Engineer: This site mixes greasy side chains with amides and acids, so a binder has to cover the former without stranding the latter. The target is a flagellar protein from Tepidicaulis: MGLNIRLLHGDKCVINGAVITCKSQRTTLSVENFAQVIRAPEILDEKDVSTPTERVYFAVQLMLLEPARHDHHRIFFNTVMAQLLYAFENGEILELLHEAISFVEEEDFYQALKRLKRVLDYEKDLLGQMPALEVAG

The starting design is a 67-residue minibinder: QSSSSEEARRKLALVAVLKSVALALGREAVEELRALVRKFFSDEEERERVYRIIEEEVRIHERRRRQ

Structure prediction before any mutation:
């Protein structure tokens, strides 16, 4: 299935672990067959990582970006994921976490990131409504 | 696929997470890991099997640290 990716100057995307930066004012890329893609708005910068959910999201990104260190990133992911599973009581959120774990086991990092993004969105919404809801410390 | 097949796959993935944490952190993680087993496994025989898996990984962790 074809996927069109529009990039402006300085935008990044990740395709099968390769980080691609647009050096011109703009470009459009077409991905003509299957690839694991992280588009610019889905990239979480390291400087923005603080909550446990952001840490597991970033760990999945690193599994894709740094395959030589996959085992290290997997252990970190599992350790923080255990904390999340312990802390959350919401059944819909727990299901998303379980799905993300399963997708990571299958090395489907794109689908794992999609599930974790929904958890991130949930946390952002709660923080906007309630000041005291952090999963871990 | 059936909901039973999805549940089995979910449980296998969860056990992989528990093993990974037990191996990496050892005894200090056991209380938290056992709490997760109680939270997500309802059958007592199944819980006992997972507890034994956790203890096995902890023993491996302890051997590595002593050697």
């Amino acid at each position: 299935m074809g996927l069109n990716i529009r990039l402006l100057h300085g935008d990044k995307c990740v395709i099968n672990g390769a980080v691609i930066t647009c050096k011109s004012q703009r470009t459009t890329l077409s991905v003509e067959n299957f690839a694991q893609v992280i588009r610019a708005p889905e990239i979480l910068d390291e400087k923005d990582v603080s909550t446990p959910t952001e840490r597991v999201y970033f760990a999945v990104q690193l599994m894709l970006l740094e395959p030589a260190r996959h085992d290290h990133h997997r252990i970190f992911f599992n350790t923080v994921m255990a904390q999340l599973l312990y802390a959350f009581e919401n059944g819909e959120i727990l299901e998303l976490l379980h799905e993300a774990i399963s997708f990571v086991e299958e090395e489907d990092f794109y689908q794992a990131l999609k599930r974790l993004k929904r958890v991130l969105d949930y946390e952002k919404d709660l923080l906007g409504q309630m000041p005291a809801l952090e999963v871990a410390g | 696929q059936s909901s039973s097949s999805e549940e089995a796959r979910r449980k296998l993935a969860l056990v992989a997470v528990l093993k990974s944490v037990a191996l990496a952190l050892g005894r200090e993680a056991v209380e938290e890991l056992r709490a997760l087993v109680r939270k997500f496994f309802s059958d007592e025989e199944e819980r006992e099997r997972v507890y034994r898996i956790i203890e096995e990984e902890v023993r491996i962790h302890e051997r590595r640290r002593r050697q």

Analyst: All structures here are computed, and every effect on binding is a judgment from a modelled interface rather than a measurement.

Engineer: The first mutant is F40L. What does that binder residue touch?

Analyst: F40, on the binder's second helix, rests against the target's L85, L94 and H98. The mutant is predicted to bind far more weakly. Leucine keeps only L85, so in this setting it probably leaves the ring's space underfilled.

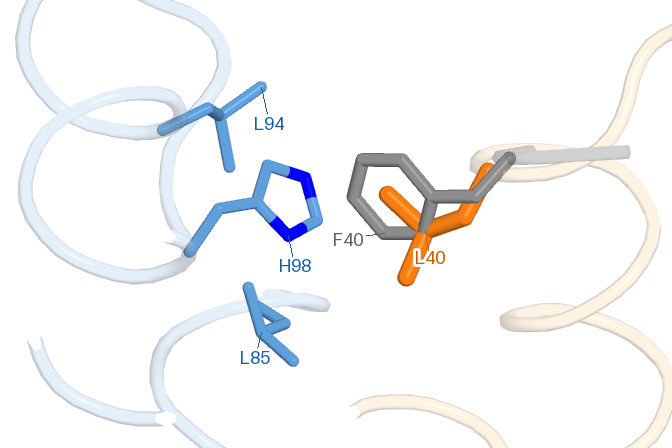
F40L beside the target's L85, L94 and H98, with the old side chain gray, the new one orange and target residues blue. Each close-up shows one of several predicted models, with close polar atoms joined by dashes; a bond that most other predictions lack is treated as absent in the text.

Engineer: What about V17Y, on the first helix?

Analyst: V17 lies against the target's N78 and I101. This mutant is much less likely to bind, by the model, and has no reliable placement. Tyrosine may be too bulky here.

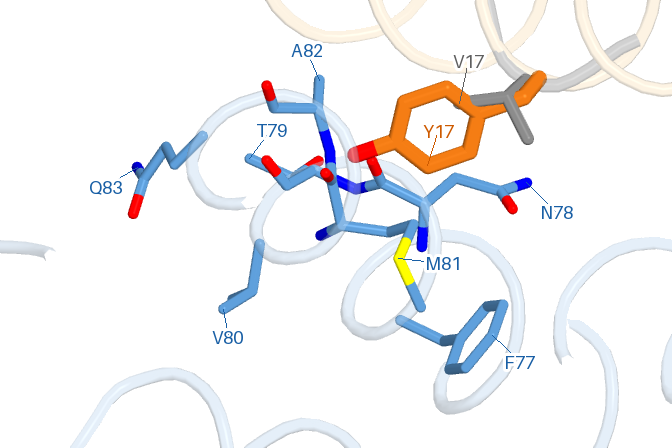
V17Y, overlaid on the earlier pose, with the target's F77 through Q83.

Engineer: And F40V, replacing the ring that meets the target's L85, L94 and H98?

Analyst: It is expected to be a much weaker binder. No trustworthy complex emerges; valine presumably cannot reach across that patch.

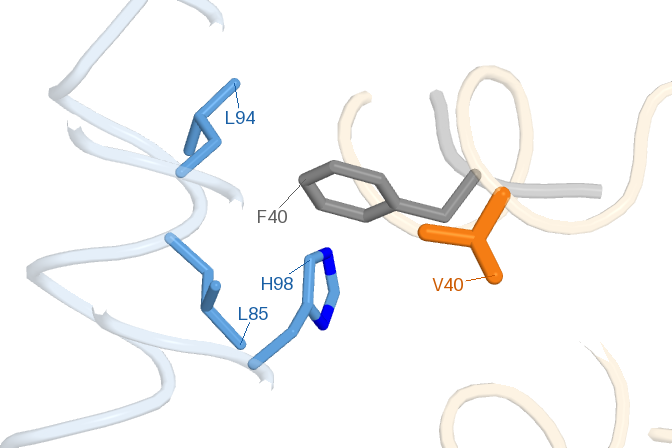
F40V, overlaid on the earlier pose, with the target's L85, L94 and H98.

Engineer: What does S20V do?

Analyst: S20, on the first helix, touches and hydrogen-bonds to the target's N78. The substitution is predicted to be very harmful. The binding geometry becomes uncertain, perhaps because valine has no hydroxyl to offer that amide.

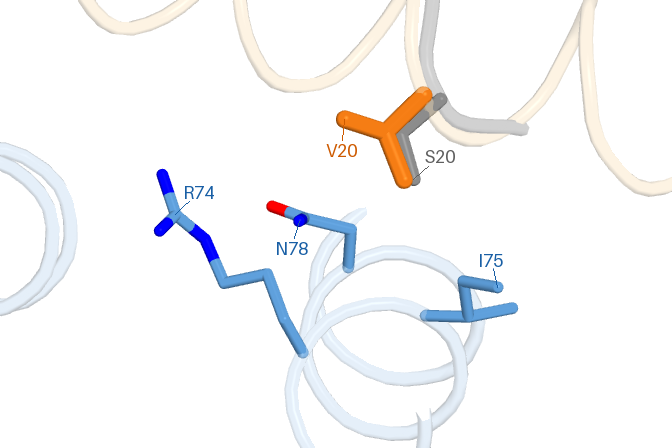
S20V near the target's R74, I75 and N78.

Engineer: Suppose V17Y comes together with S20A.

Analyst: Both original residues meet the target's N78, and V17 also reaches I101. Predicted binding is far weaker, with no dependable pose. Alanine evidently does not rescue the tyrosine, though its own effect cannot be separated.

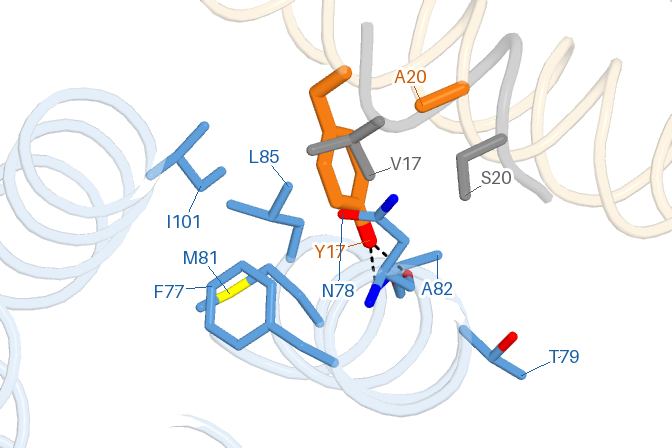
V17Y and S20A with target residues including N78, A82 and I101.

Engineer: How about A35G with L36T, on the second helix?

Analyst: A35 touches the target's Y86, while L36 covers A82, L85 and Y86. By the model, this mutant is far less likely to bind, and its placement is unresolved. Glycine can loosen a helix and threonine adds polarity at a greasy contact; either could be responsible.

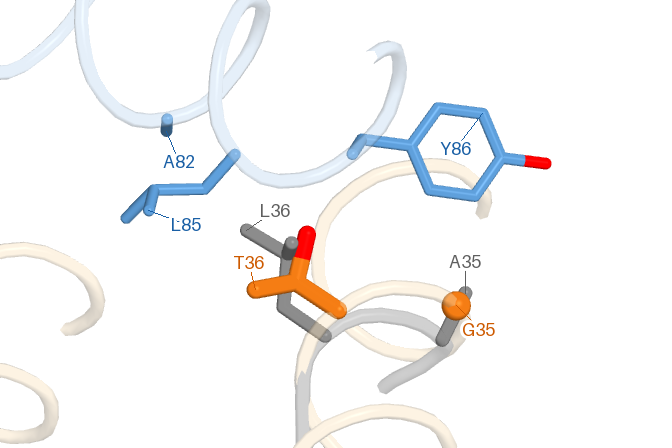
A35G and L36T beside the target's A82, L85 and Y86.

Engineer: What happens with R9D?

Analyst: R9, on the first helix, only grazes the target's S102 and E106. The mutant is expected to be a far weaker binder, with no convincing pose. Such faint contacts do not explain that, but aspartate may be repelled by this acidic stretch of the target.

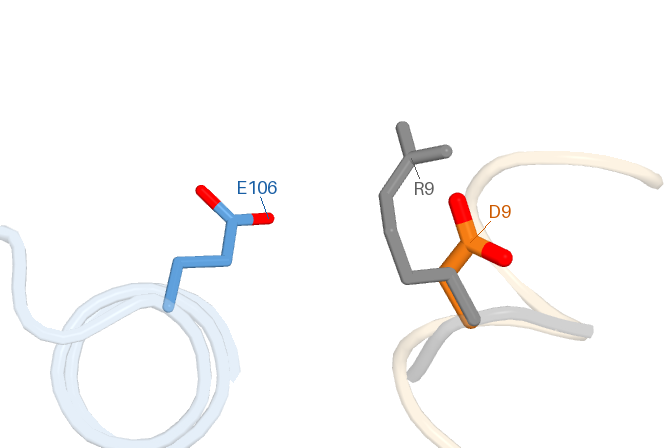
R9D, overlaid on the earlier pose, near the target's E106.

Engineer: Next is A24T together with E28P.

Analyst: A24, on the first helix, just brushes the target's I75, and E28, on the second, makes no consistent target contact. The pair is predicted to bind more tightly and becomes the running best. T24 now sits against I75, P28 still has no steady partner, and the binder's E32 gains contact with the target's Y86. Threonine may fill a gap, and proline may steady the start of its helix, but neither can be credited alone.

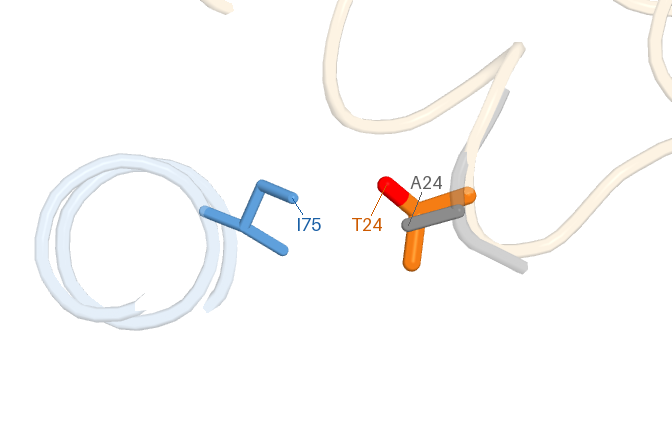
A24T beside the target's I75.

Engineer: With those carried forward, what does K39H do?

Analyst: K39, on the second helix, hydrogen-bonds to the target's backbone at L85, Y86 and F88, and forms a salt bridge with E89. Histidine is predicted to be very harmful. The model cannot place this mutant reliably. Lysine seems to cap the end of a target helix, and a shorter, mostly neutral ring would do that poorly.

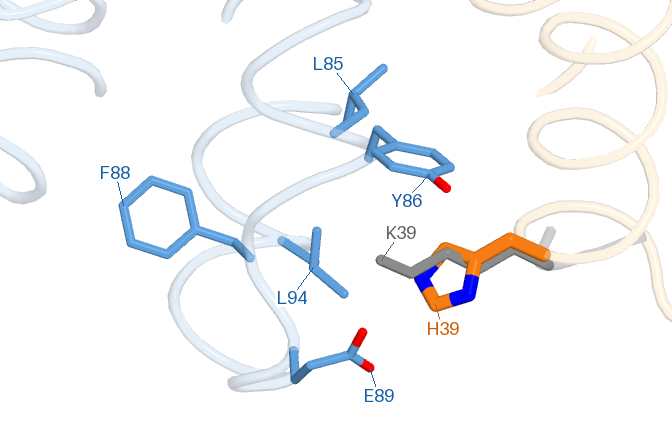
K39H, overlaid on the earlier pose, with target residues including L85, Y86, F88 and E89.

Engineer: And V21L, on the first helix?

Analyst: In the running best, V21 lightly skims the target's N78, T79 and A82. The mutant is predicted to bind much more weakly. Leucine presses on N78 and T79, but the binder loses the packing of S20 on N78 and of E32 on Y86. The extra bulk may nudge the binder out of its seat.

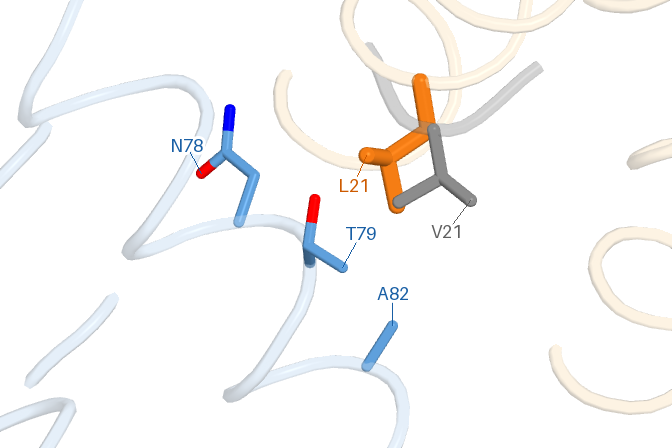
V21L beside the target's N78, T79 and A82.

Engineer: What about L36V, where leucine covers the target's A82, L85 and Y86?

Analyst: It is expected to be a stronger binder and takes over as the running best. Valine gives up A82 but keeps L85 and Y86. On the first helix, the binder's R10 gains a backbone hydrogen bond with the target's H98, plus packing and a salt bridge with E99. A smaller, still nonpolar side chain may let the whole binder settle differently.

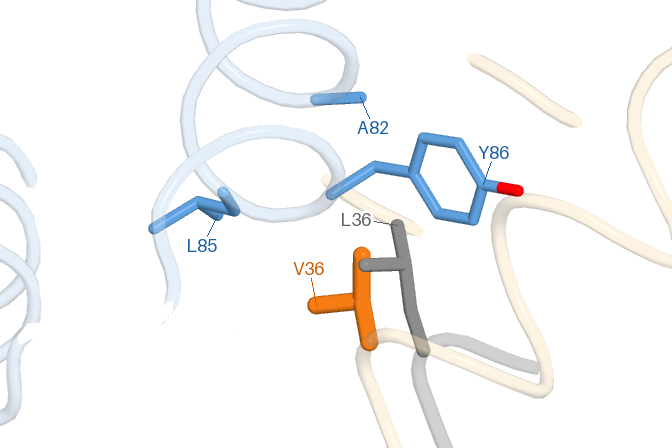
L36V beside the target's A82, L85 and Y86.

Engineer: Keeping V36, what follows from K39E?

Analyst: That replaces the lysine linking the target's E89 and the backbone of L85, Y86 and F88. The model rates binding as much less likely and finds no firm pose. Glutamate cannot donate those hydrogen bonds and probably repels E89.

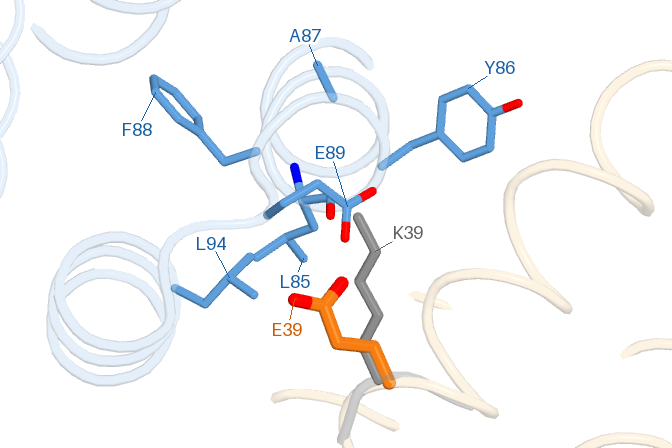
K39E, overlaid on the earlier pose, with target residues including L85, Y86, F88 and E89.

Engineer: How does V17S with A35V fare?

Analyst: V17 contacts the target's N78 and I101, and A35 contacts Y86. Together the substitutions are predicted to be very harmful, leaving the complex ill-defined. Serine may offer I101 too little nonpolar surface, or valine may crowd Y86; this mutant cannot distinguish the two.

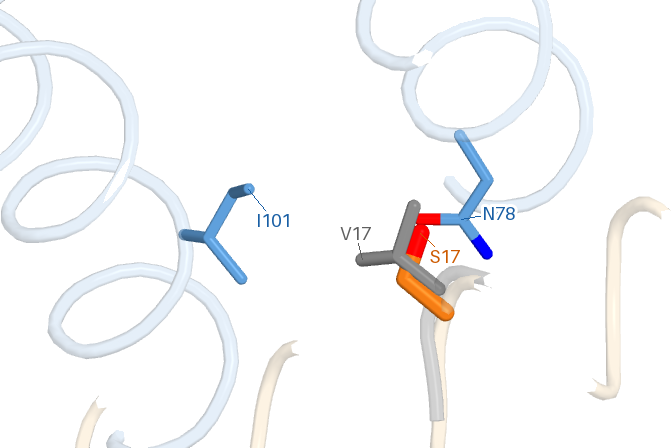
V17S, overlaid on the earlier pose, with the target's N78 and I101.

Engineer: And A16N?

Analyst: A16, on the first helix, has no lasting contact with the target. The mutant is predicted to bind more tightly, making it the running best. Asparagine hydrogen-bonds to the target's E105, which plausibly outweighs the binder's R10 losing its packing against E99.

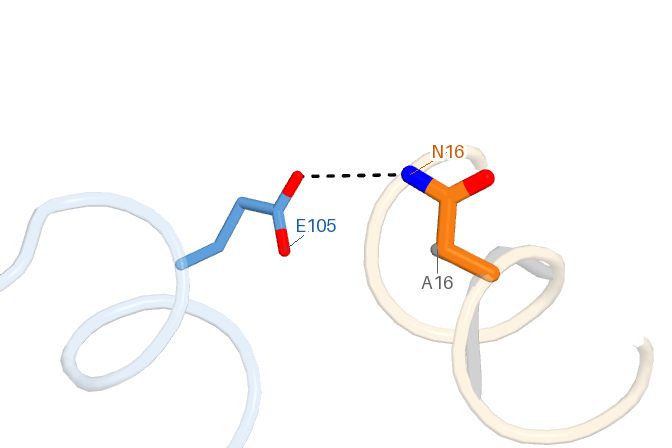
A16N beside the target's E105.

Engineer: What does F40L do now, with T24, P28, V36 and N16 present?

Analyst: The ring still meets the target's L85, L94 and H98. This time the substitution is predicted to be harmless, with no clear gain, so F40 stays. Leucine holds both L85 and L94, while the binder's L14 picks up H98 and K39 picks up L94. Those neighbors seem to compensate, so a substitution's cost can depend on the surrounding design.

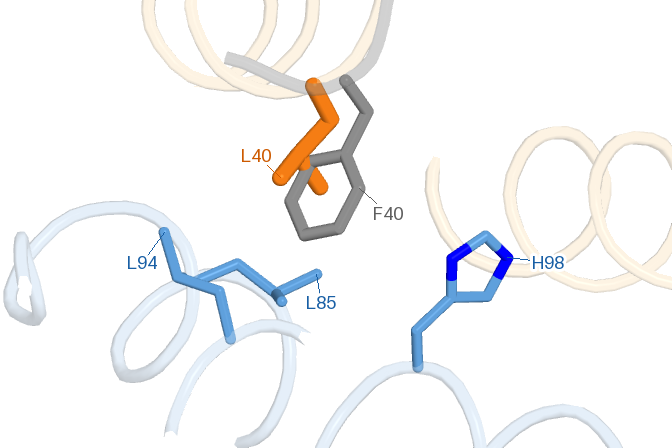
F40L in the updated design, with the target's L85, L94 and H98.

Engineer: What about V17A, at the valine touching the target's N78 and I101?

Analyst: The mutant is expected to be a much weaker binder. Alanine retains N78 but loses I101. Taken with the tyrosine result, that suggests a space suited to roughly valine's size.

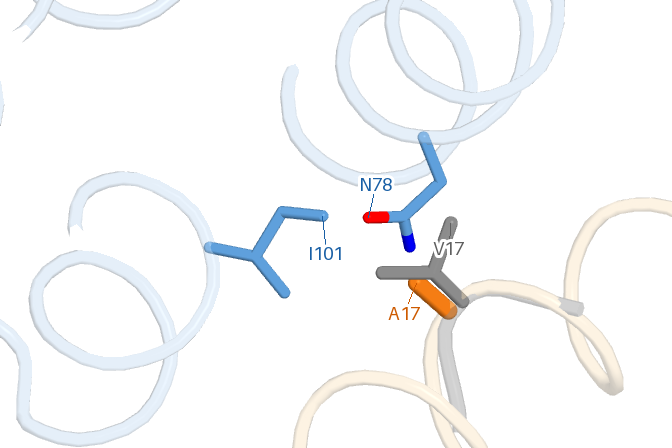
V17A beside the target's N78 and I101.

Engineer: Which design is best overall?

Analyst: The one carrying A16N, A24T, E28P and L36V, which is predicted to bind far more tightly than the start, with a confidently modelled interface. Its sequence is: QSSSSEEARRKLALVNVLKSVALTLGRPAVEELRAVVRKFFSDEEERERVYRIIEEEVRIHERRRRQ

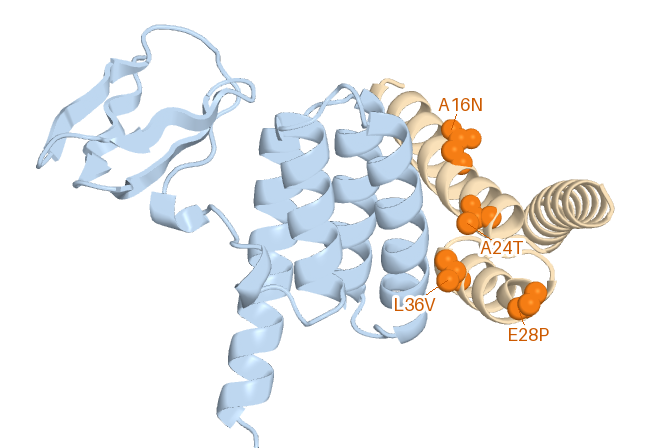
The final complex, with the target pale blue, the binder pale orange and side chains that differ from the start as orange spheres.

Engineer: So what does this target want from a binder?

Analyst: On the binder's first helix, the predictions favor valines at 17 and 21, the former meeting the target's N78 and I101, the latter N78 and A82. Around them they favor hydrogen bonds from S20 to the target's N78 and from N16 to E105, with R10 engaging the target's E95 and H98. T24 and P28 are supported only as a pair.

On the second helix, they favor lysine at 39 for the target's E89 and nearby backbone, and compact nonpolar A35 and V36 against the target's Y86, with V36 also covering L85. Position 40 calls for a large hydrophobic residue over the target's L85 and L94: phenylalanine, or leucine where neighbors compensate.

They disfavor acids at binder positions 9 and 39, histidine at 39, extra bulk at 17 or 21, alanine at 17, and valine at 20 or 40.